User: The target is a lipoprotein from Cytophagales, possibly just one domain of it: MKFRLSYVFMVCILAAIVSCKKPNKTTDKPVVIKSLWQVDAKKSYASEEKVVIKFKNISPQALTIYDPLMVEVEQKLANEGSKTQWKKVRWLYCPCGASCPPPPRTMDIDQDQTKTFVWNKIEKWCDAQGKTAQQKATQGTYRLKLTYKNPKTSEREIHYQEFNIE

The starting nanobody is: QVQLQESGGGLVQPGGSLRLSCAASGSVSNILNMGWYRQPPGKQREWVATIYSSGGTYYADSVKGRFAISRDNAKNTVYLQMNDLKPEDTAVYYCNALGFLDLSWGQGTQVTVSS

In silico complex, binder last:
């Protein structure tokens, strides 16, 4: 019969020639960090796909993150002699040449709230003439750095969320 | 994506007042701060005021005491109250919203201060 999207995605489309495929199970399960965060992210993002990483506060209290405007994404470099090296992805939070507002030092995420990192995989910087330059992020391994306050110890803690760009 | 729509610009005499509005739609839960920039004729875009999701407000020195930024969370709208306007405040005013590595702009609203 017709291939119609009116069927639930779990219903295989009956094709006489090719076996029906269910939606791929490659959607990764959320990761729980120290009973504080539930992180929902894919292992890999396609070239046309935006990077979407969700952080849900699953603790019984508000959680503080540090330097929310200076969220760091790093690209893994090929390395041959010692430790893995990482390069910061360039990003602009205000226009080139403009005075910028002071960045907030912290942000609180209330219980059960989710904050979503969305990145269109465009690197941006100010060139020598003070104009915005940009380029697409290259294929490879990346990580997002989340710095937060441990609610029990008040110490800064870091979570790195690795992902690939295909 | 966050979509931003400014309104409230116009022509006003020196010493007058205007109130700009910026309505946000789309992925508004991901906004870290909203604010206003302006681009005077023949000059680069410059920062005017910012309001953070926490409620904190910050202003460029040139507008402190004359401009006030505020937010209506129910409407996802940010306002810029501009008082004691001067000819040097003439510019296209742009609303912006900042998320994680994502900076969105409105299309701008013209403010002209002239006698």
């Amino acid at each position: 019969m017709k291939f119609r999207l009116s069927y639930v995605f779990m219903v295989c489309i009956l094709a006489a020639i090719v076996s029906c495929k269910k939606p791929n199970k490659t959607t990764d399960k959320p990761v729980v960090i120290k009973s504080l965060w539930q992180v929902d992210a894919k292992k890999s993002y396609a070239s046309e796909e935006k990077v979407v990483i969700k952080f849900k506060n699953i603790s019984p209290q508000a959680l503080t993150i540090y330097d929310p405007l200076m969220v760091e994404v790093e690209q893994k470099l090929a390395n041959e002699g010692s430790k893995t090296q990482w390069k910061k992805v360039r990003w602009l939070y205000c226009p080139c040449g403009a005075s910028c507002p002071p960045p907030p030092r912290t942000m609180d995420i209330d219980q059960d709230q989710t904050k979503t990192f969305v990145w269109n995989k465009i690197e941006k910087w100010c060139d020598a003439q003070g104009k915005t330059a940009q380029q697409k992020a290259t294929q490879g391994t990346y990580r997002l750095k989340l710095t937060y306050k441990n609610p029990k110890t008040s110490e800064r803690e870091i979570h790195y969320q690795e992902f690939n760009i295909e | 994506q966050v979509q931003l729509q400014e309104s409230g610009g116009g022509l006003v005499q020196p010493g007058g007042s205007l109130r700009l509005s910026c309505a946000a739609s789309g992925s508004v839960s991901n906004i870290l701060n909203m604010g206003w920039y302006r681009q005077p004729p023949g000059k680069q875009r410059e920062w005017v005021a910012t309001i953070y999701s926490s409620g904190g407000t910050y202003y460029a020195d040139s507008v402190k005491g004359r401009f006030a930024i505020s937010r209506d969370n129910a409407k996802n709208t940010v306002y810029l109250q501009m008082n004691d306007l001067k000819p040097e405040d003439t510019a296209v005013y742009y609303c912006n919203a900042l998320g994680f590595l994502d900076l969105s702009w409105g299309q701008g609203t013209q403010v002209t201060v002239s006698s």

Where does it sit?

Model: Its CDR3 residues F100 and L101 meet a hydrophobic patch around target V71, V73, W91, F117 and W119. Its CDR2 and framework lie along the target's proline-rich loop, P95 to P104. Numbering is sequential along each chain, without an antibody scheme. All structures and binding effects here are predicted, not measured.

User: The first mutant has S29D, Y52F and F100H. S29 grazes target K115, Y52 hydrogen-bonds to the target's P102 backbone, and F100 rests on target P68, V71, T116 and F117. What happens?

Model: Predicted binding is about the same, so the start remains the running best. F52 loses the hydrogen bond but meets target L69, while H100 keeps target F117 and bonds to the V118 backbone. Gains may offset losses.

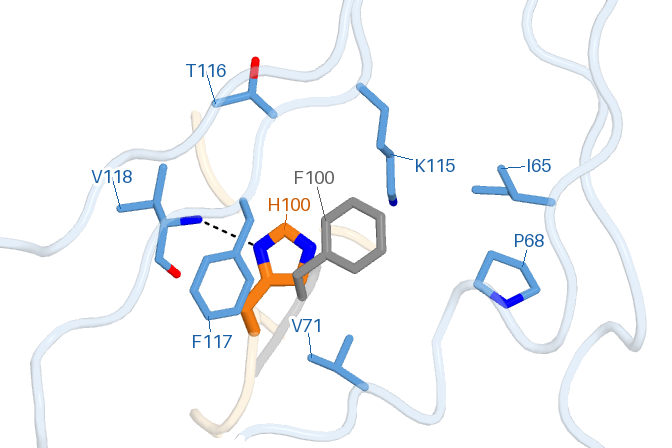
F100H near target V71, F117 and V118, with the old side chain gray, the new orange and the target blue. In every panel, a dashed line is a polar contact in that particular model; only those that persist from model to model count as bonds in the text.

User: What about S29Y, T50G and F100V, where T50 lies against target P101?

Model: The calculation strongly disfavors them and finds no reliable pose. Shrinking two contact residues together may remove too much packing.

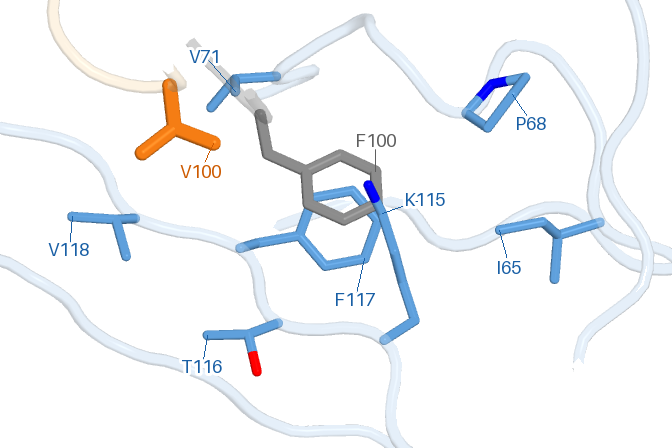
F100V near target P68, V71 and F117.

User: And S53G, F100Q and L101P? S53 brushes target M107, and L101 nestles among target V73, W91, F117 and W119.

Model: A much weaker binder is expected, with no dependable placement. Polar glutamine and rigid proline probably suit the hydrophobic patch poorly.

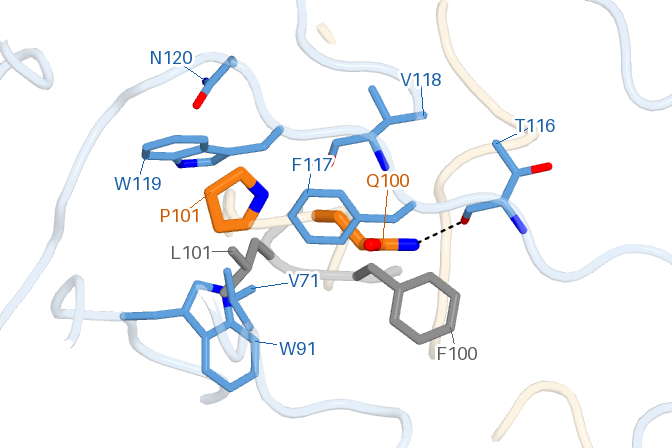
F100Q and L101P near target V71, W91 and F117.

User: L32Y comes with L101K, and L32 touches target L69 and M107. How does that fare?

Model: It is heavily disfavored, and its pose is uncertain. Burying lysine's charge among aromatic rings is a plausible cost.

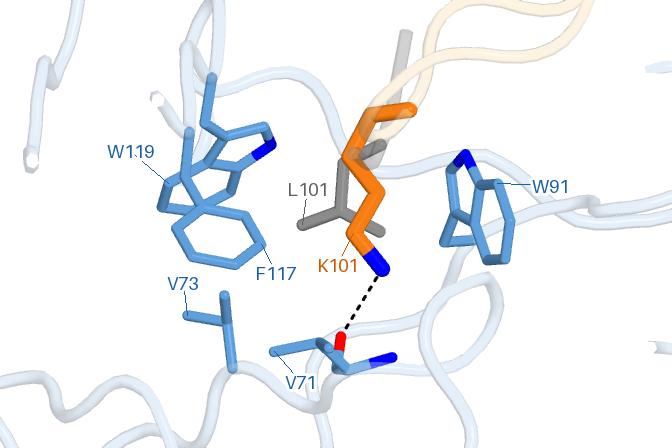
L101K near target V73, W91 and W119.

User: Next are N30D, L101Y and L103R. N30 contacts target T116, while L103 skims target Y93 and C94.

Model: This mutant is expected to bind far more weakly, and no convincing complex emerges. Tyrosine may be too bulky at 101, though the new charges could also matter.

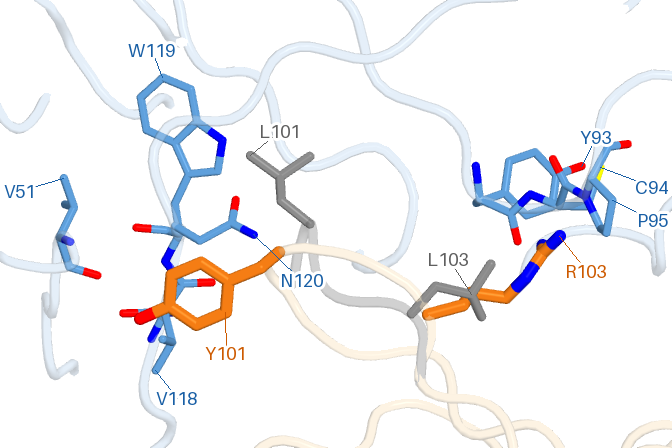
L101Y and L103R, overlaid on the earlier pose, near target Y93, F117 and W119.

User: What if L32F, Y52S and L101D replace those same contacts with target L69, the proline loop and the patch?

Model: The calculation disfavors this sharply and cannot settle on a pose. Aspartate would likely shed its water without finding a charged partner.

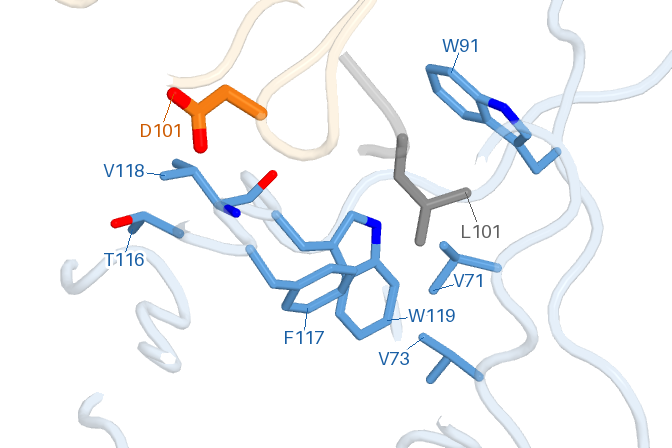
L101D, overlaid on the earlier pose, near target W91, F117 and W119.

User: How about N33F and L103Y? N33 only grazes target L69.

Model: Expected binding hardly changes. F33 settles against target L69, and Y103 against target Y93 and C94. The added packing brings no evident benefit.

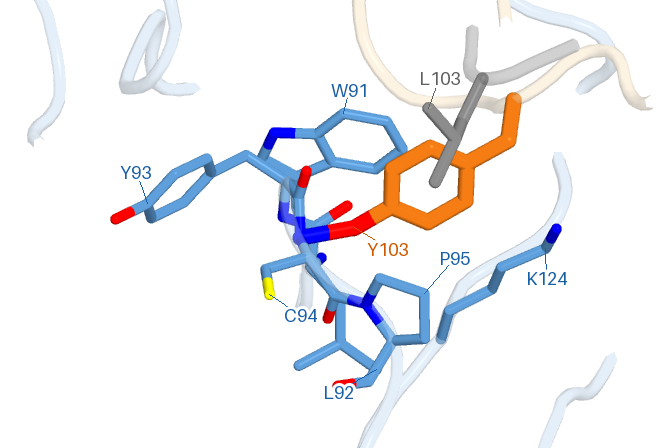
L103Y near target Y93 and C94.

User: Then L32M, S53D and F100V, all three at positions around target M107 or P68?

Model: They are disfavored by the calculation, even though D53 forms a salt bridge with target K115. V100 keeps target V71 and F117 and gains a backbone bond to V118, but loses P68 and T116. Valine may cover too little surface.

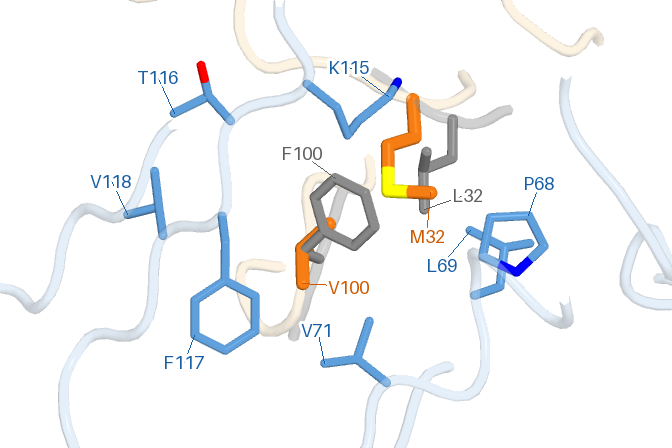
F100V and L32M near target P68, L69 and F117.

User: S29W and L101V change a glancing contact and one inside the patch. What results?

Model: A weaker binder is expected. W29 reaches target T116, but V101 trades target V73 for V71, suggesting that it is too short.

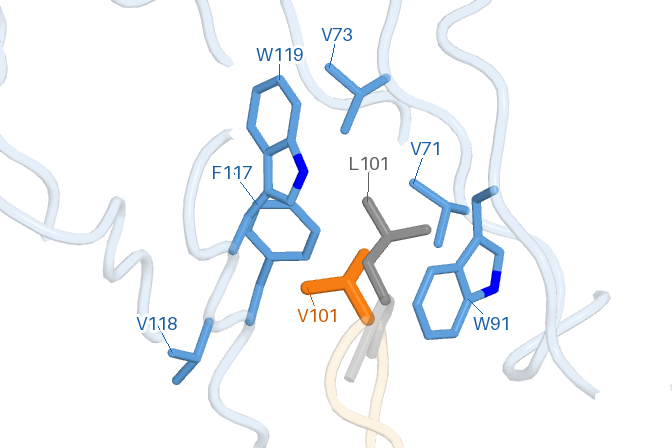
L101V near target V71, V73 and W91.

User: And N33R, Y52H and Y58E? Y58 leans on target P102.

Model: The mutant is strongly disfavored, with no trustworthy pose. New charges beside a largely nonpolar surface may be responsible.

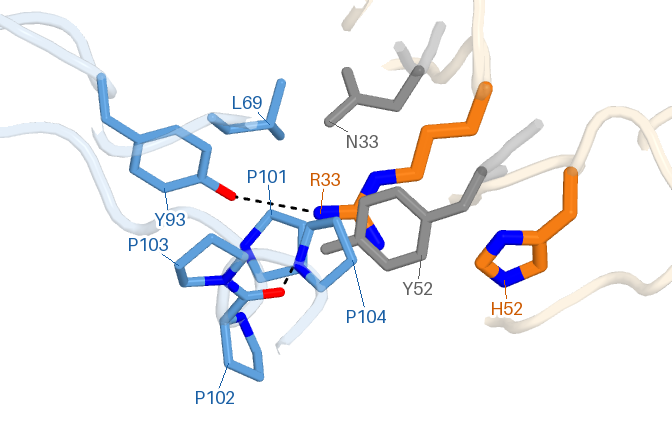
N33R and Y52H near target L69, Y93 and P102.

User: What about L101M in the patch, with D102Q, where D102 scarcely meets target V118?

Model: This is favored by the calculation and becomes the running best. M101 keeps all four of leucine's partners, and Q102 rests on target V118. Flexible methionine may fit better, or removing the charge may help.

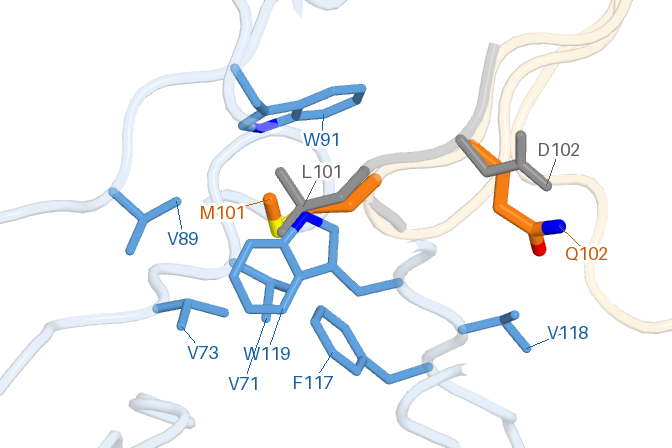
L101M and D102Q near target V73, W91 and V118.

User: On that background come Y52W, F100Y and M101I. Y52 lines the proline loop, and F100 now also reaches target I65.

Model: Expect a much weaker binder. W52 loses the backbone hydrogen bond, Y100 keeps only target P68 and F117, and I101 loses target V73. As with valine, branching near the backbone may limit reach.

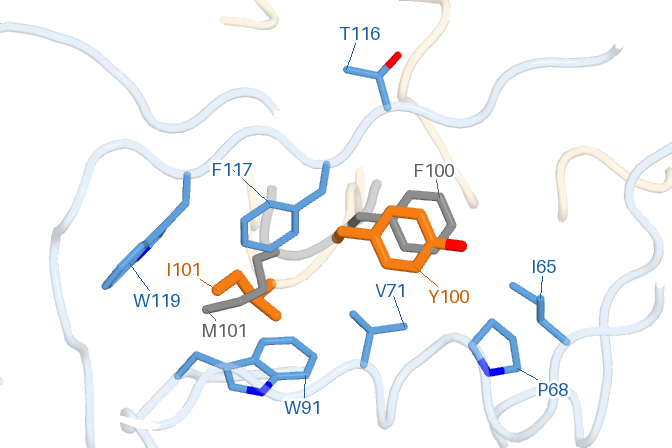
F100Y and M101I near target P68, W91 and F117.

User: And G99M with F100V? G99 has no stable contact.

Model: The calculation disfavors the pair. M99 finds no lasting partner, and V100 retains just target V71 and F117, again suggesting that the ring's breadth matters.

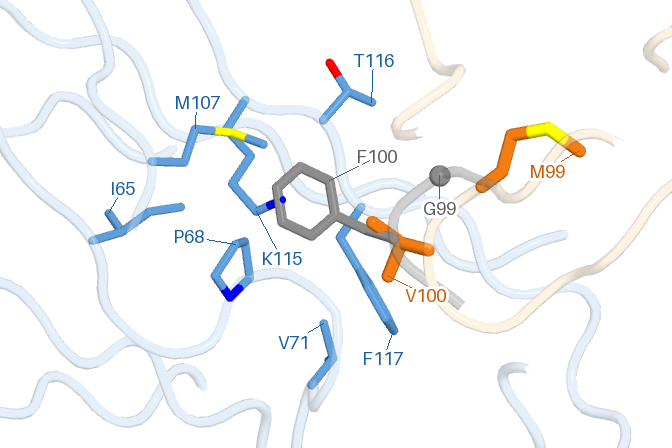
F100V and G99M near target V71 and F117.

User: Next are N30L, N33Q and L103N. N30 bonds to the target's T116 backbone, while the other two lightly touch target L69 and Y93.

Model: The mutant is expected to be a stronger binder and is the new running best. L30 spans target T116 and V118, Q33 hydrogen-bonds to target Y93, and N103 meets target W91. Nanobody Q102 also bonds to the target's V118 backbone. A better-fitting rim may explain it, though no edit is isolated.

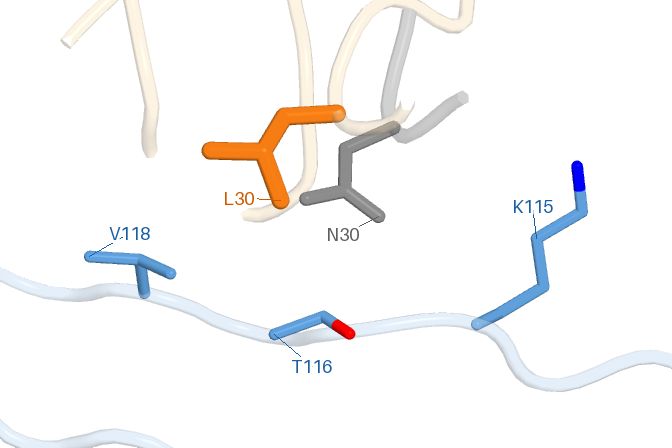
N30L near target T116 and V118.

User: What do T50E and Y58N do, where the old residues touch target P101 and P102?

Model: They are heavily disfavored. E50 hardly reaches target P101, N58 loses steady contact, and nanobody Q33 loses its bond. A charge against proline probably shifts the fit.

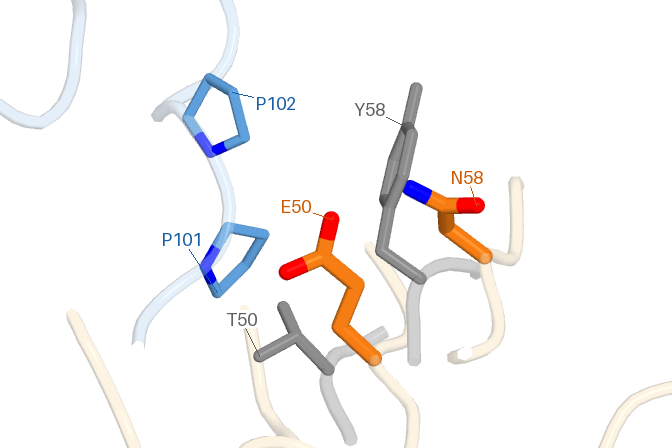
T50E and Y58N near target P101 and P102.

User: And L30S with T50K, at the contacts with target V118 and P101?

Model: Far weaker binding is expected. S30 loses target V118. K50 still touches target P101, but nanobody W47 and Y52 lose contacts with target P102, so lysine may crowd the loop.

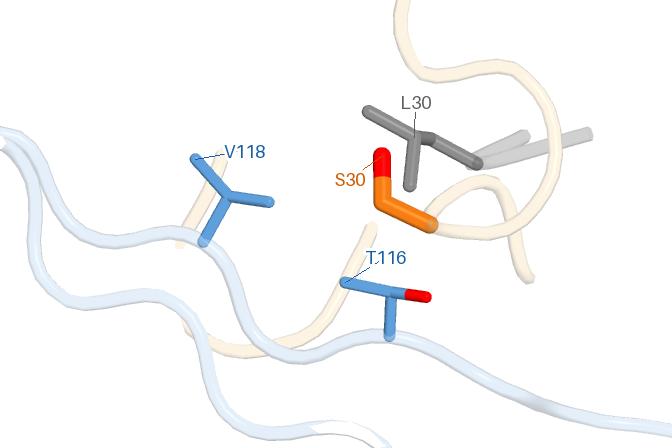
L30S near target T116 and V118.

User: How about L32N, Y52F and G99R? L32 packs against target L69, G99 grazes it, and Y52 bonds to the loop's backbone.

Model: The calculation strongly disfavors them, leaving the pose unresolved. Y52F was tolerated in an earlier combination, so suspicion falls more on the polar residues near target L69.

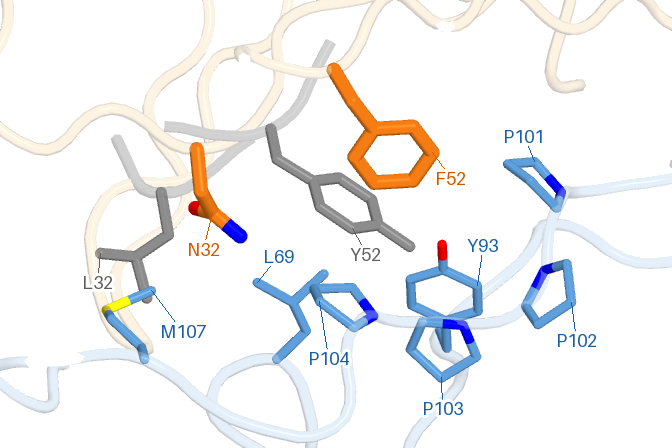
Y52F and L32N near target L69, P102 and M107.

User: And Y58S with G99L, beside target P102 and L69 respectively?

Model: This mutant is favored and becomes the running best. S58 still touches target P102, while L99 has no steady partner. Nanobody F100 moves from target I65 and P68 toward V73. CDR3 may be reshaped, but the contacts give no clear explanation.

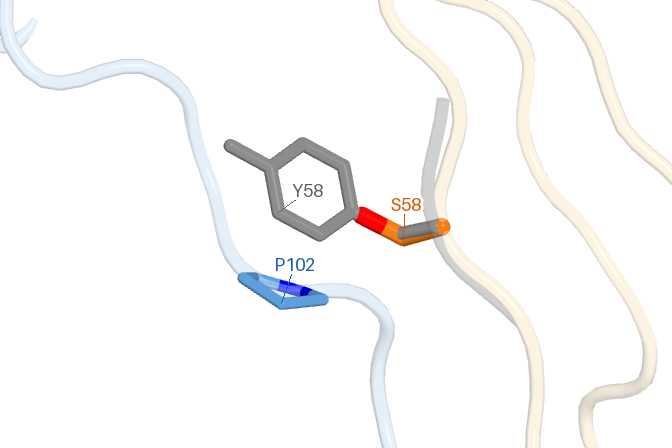
Y58S near target P102.

User: Which design is best overall?

Model: The one carrying N30L, N33Q, Y58S, G99L, L101M, D102Q and L103N. It has a confidently modelled interface and is expected to bind far more strongly than the start: QVQLQESGGGLVQPGGSLRLSCAASGSVSLILQMGWYRQPPGKQREWVATIYSSGGTSYADSVKGRFAISRDNAKNTVYLQMNDLKPEDTAVYYCNALLFMQNSWGQGTQVTVSS

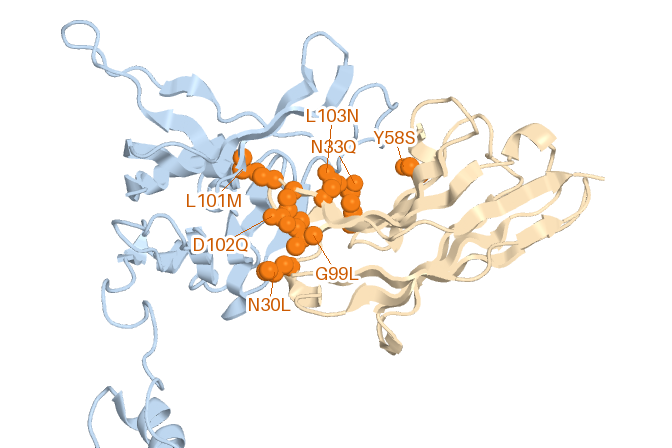
The final complex, with the target pale blue, the nanobody pale orange and the changed side chains as orange spheres.

User: What does this target want from a binder?

Model: The predictions favor a hydrophobic CDR3 tip: phenylalanine at 100 against target V71, V73, F117 and W119, and methionine at 101 against target V73, V89, W91 and W119, supported by nanobody L98. Along the target's proline loop, they favor keeping nanobody Y37, W47, T50, Y52 and W105, while serine suffices at 58. At the rim, the best design pairs leucines at 30 and 32 with neutral hydrogen-bonding amides at 33, 102 and 103.

The predictions disfavor mutants with charged, bulky, proline or beta-branched residues at 101, valine at 100, or glycine or a charge at 50. Every mutant combines edits, so these single-position preferences are inferences.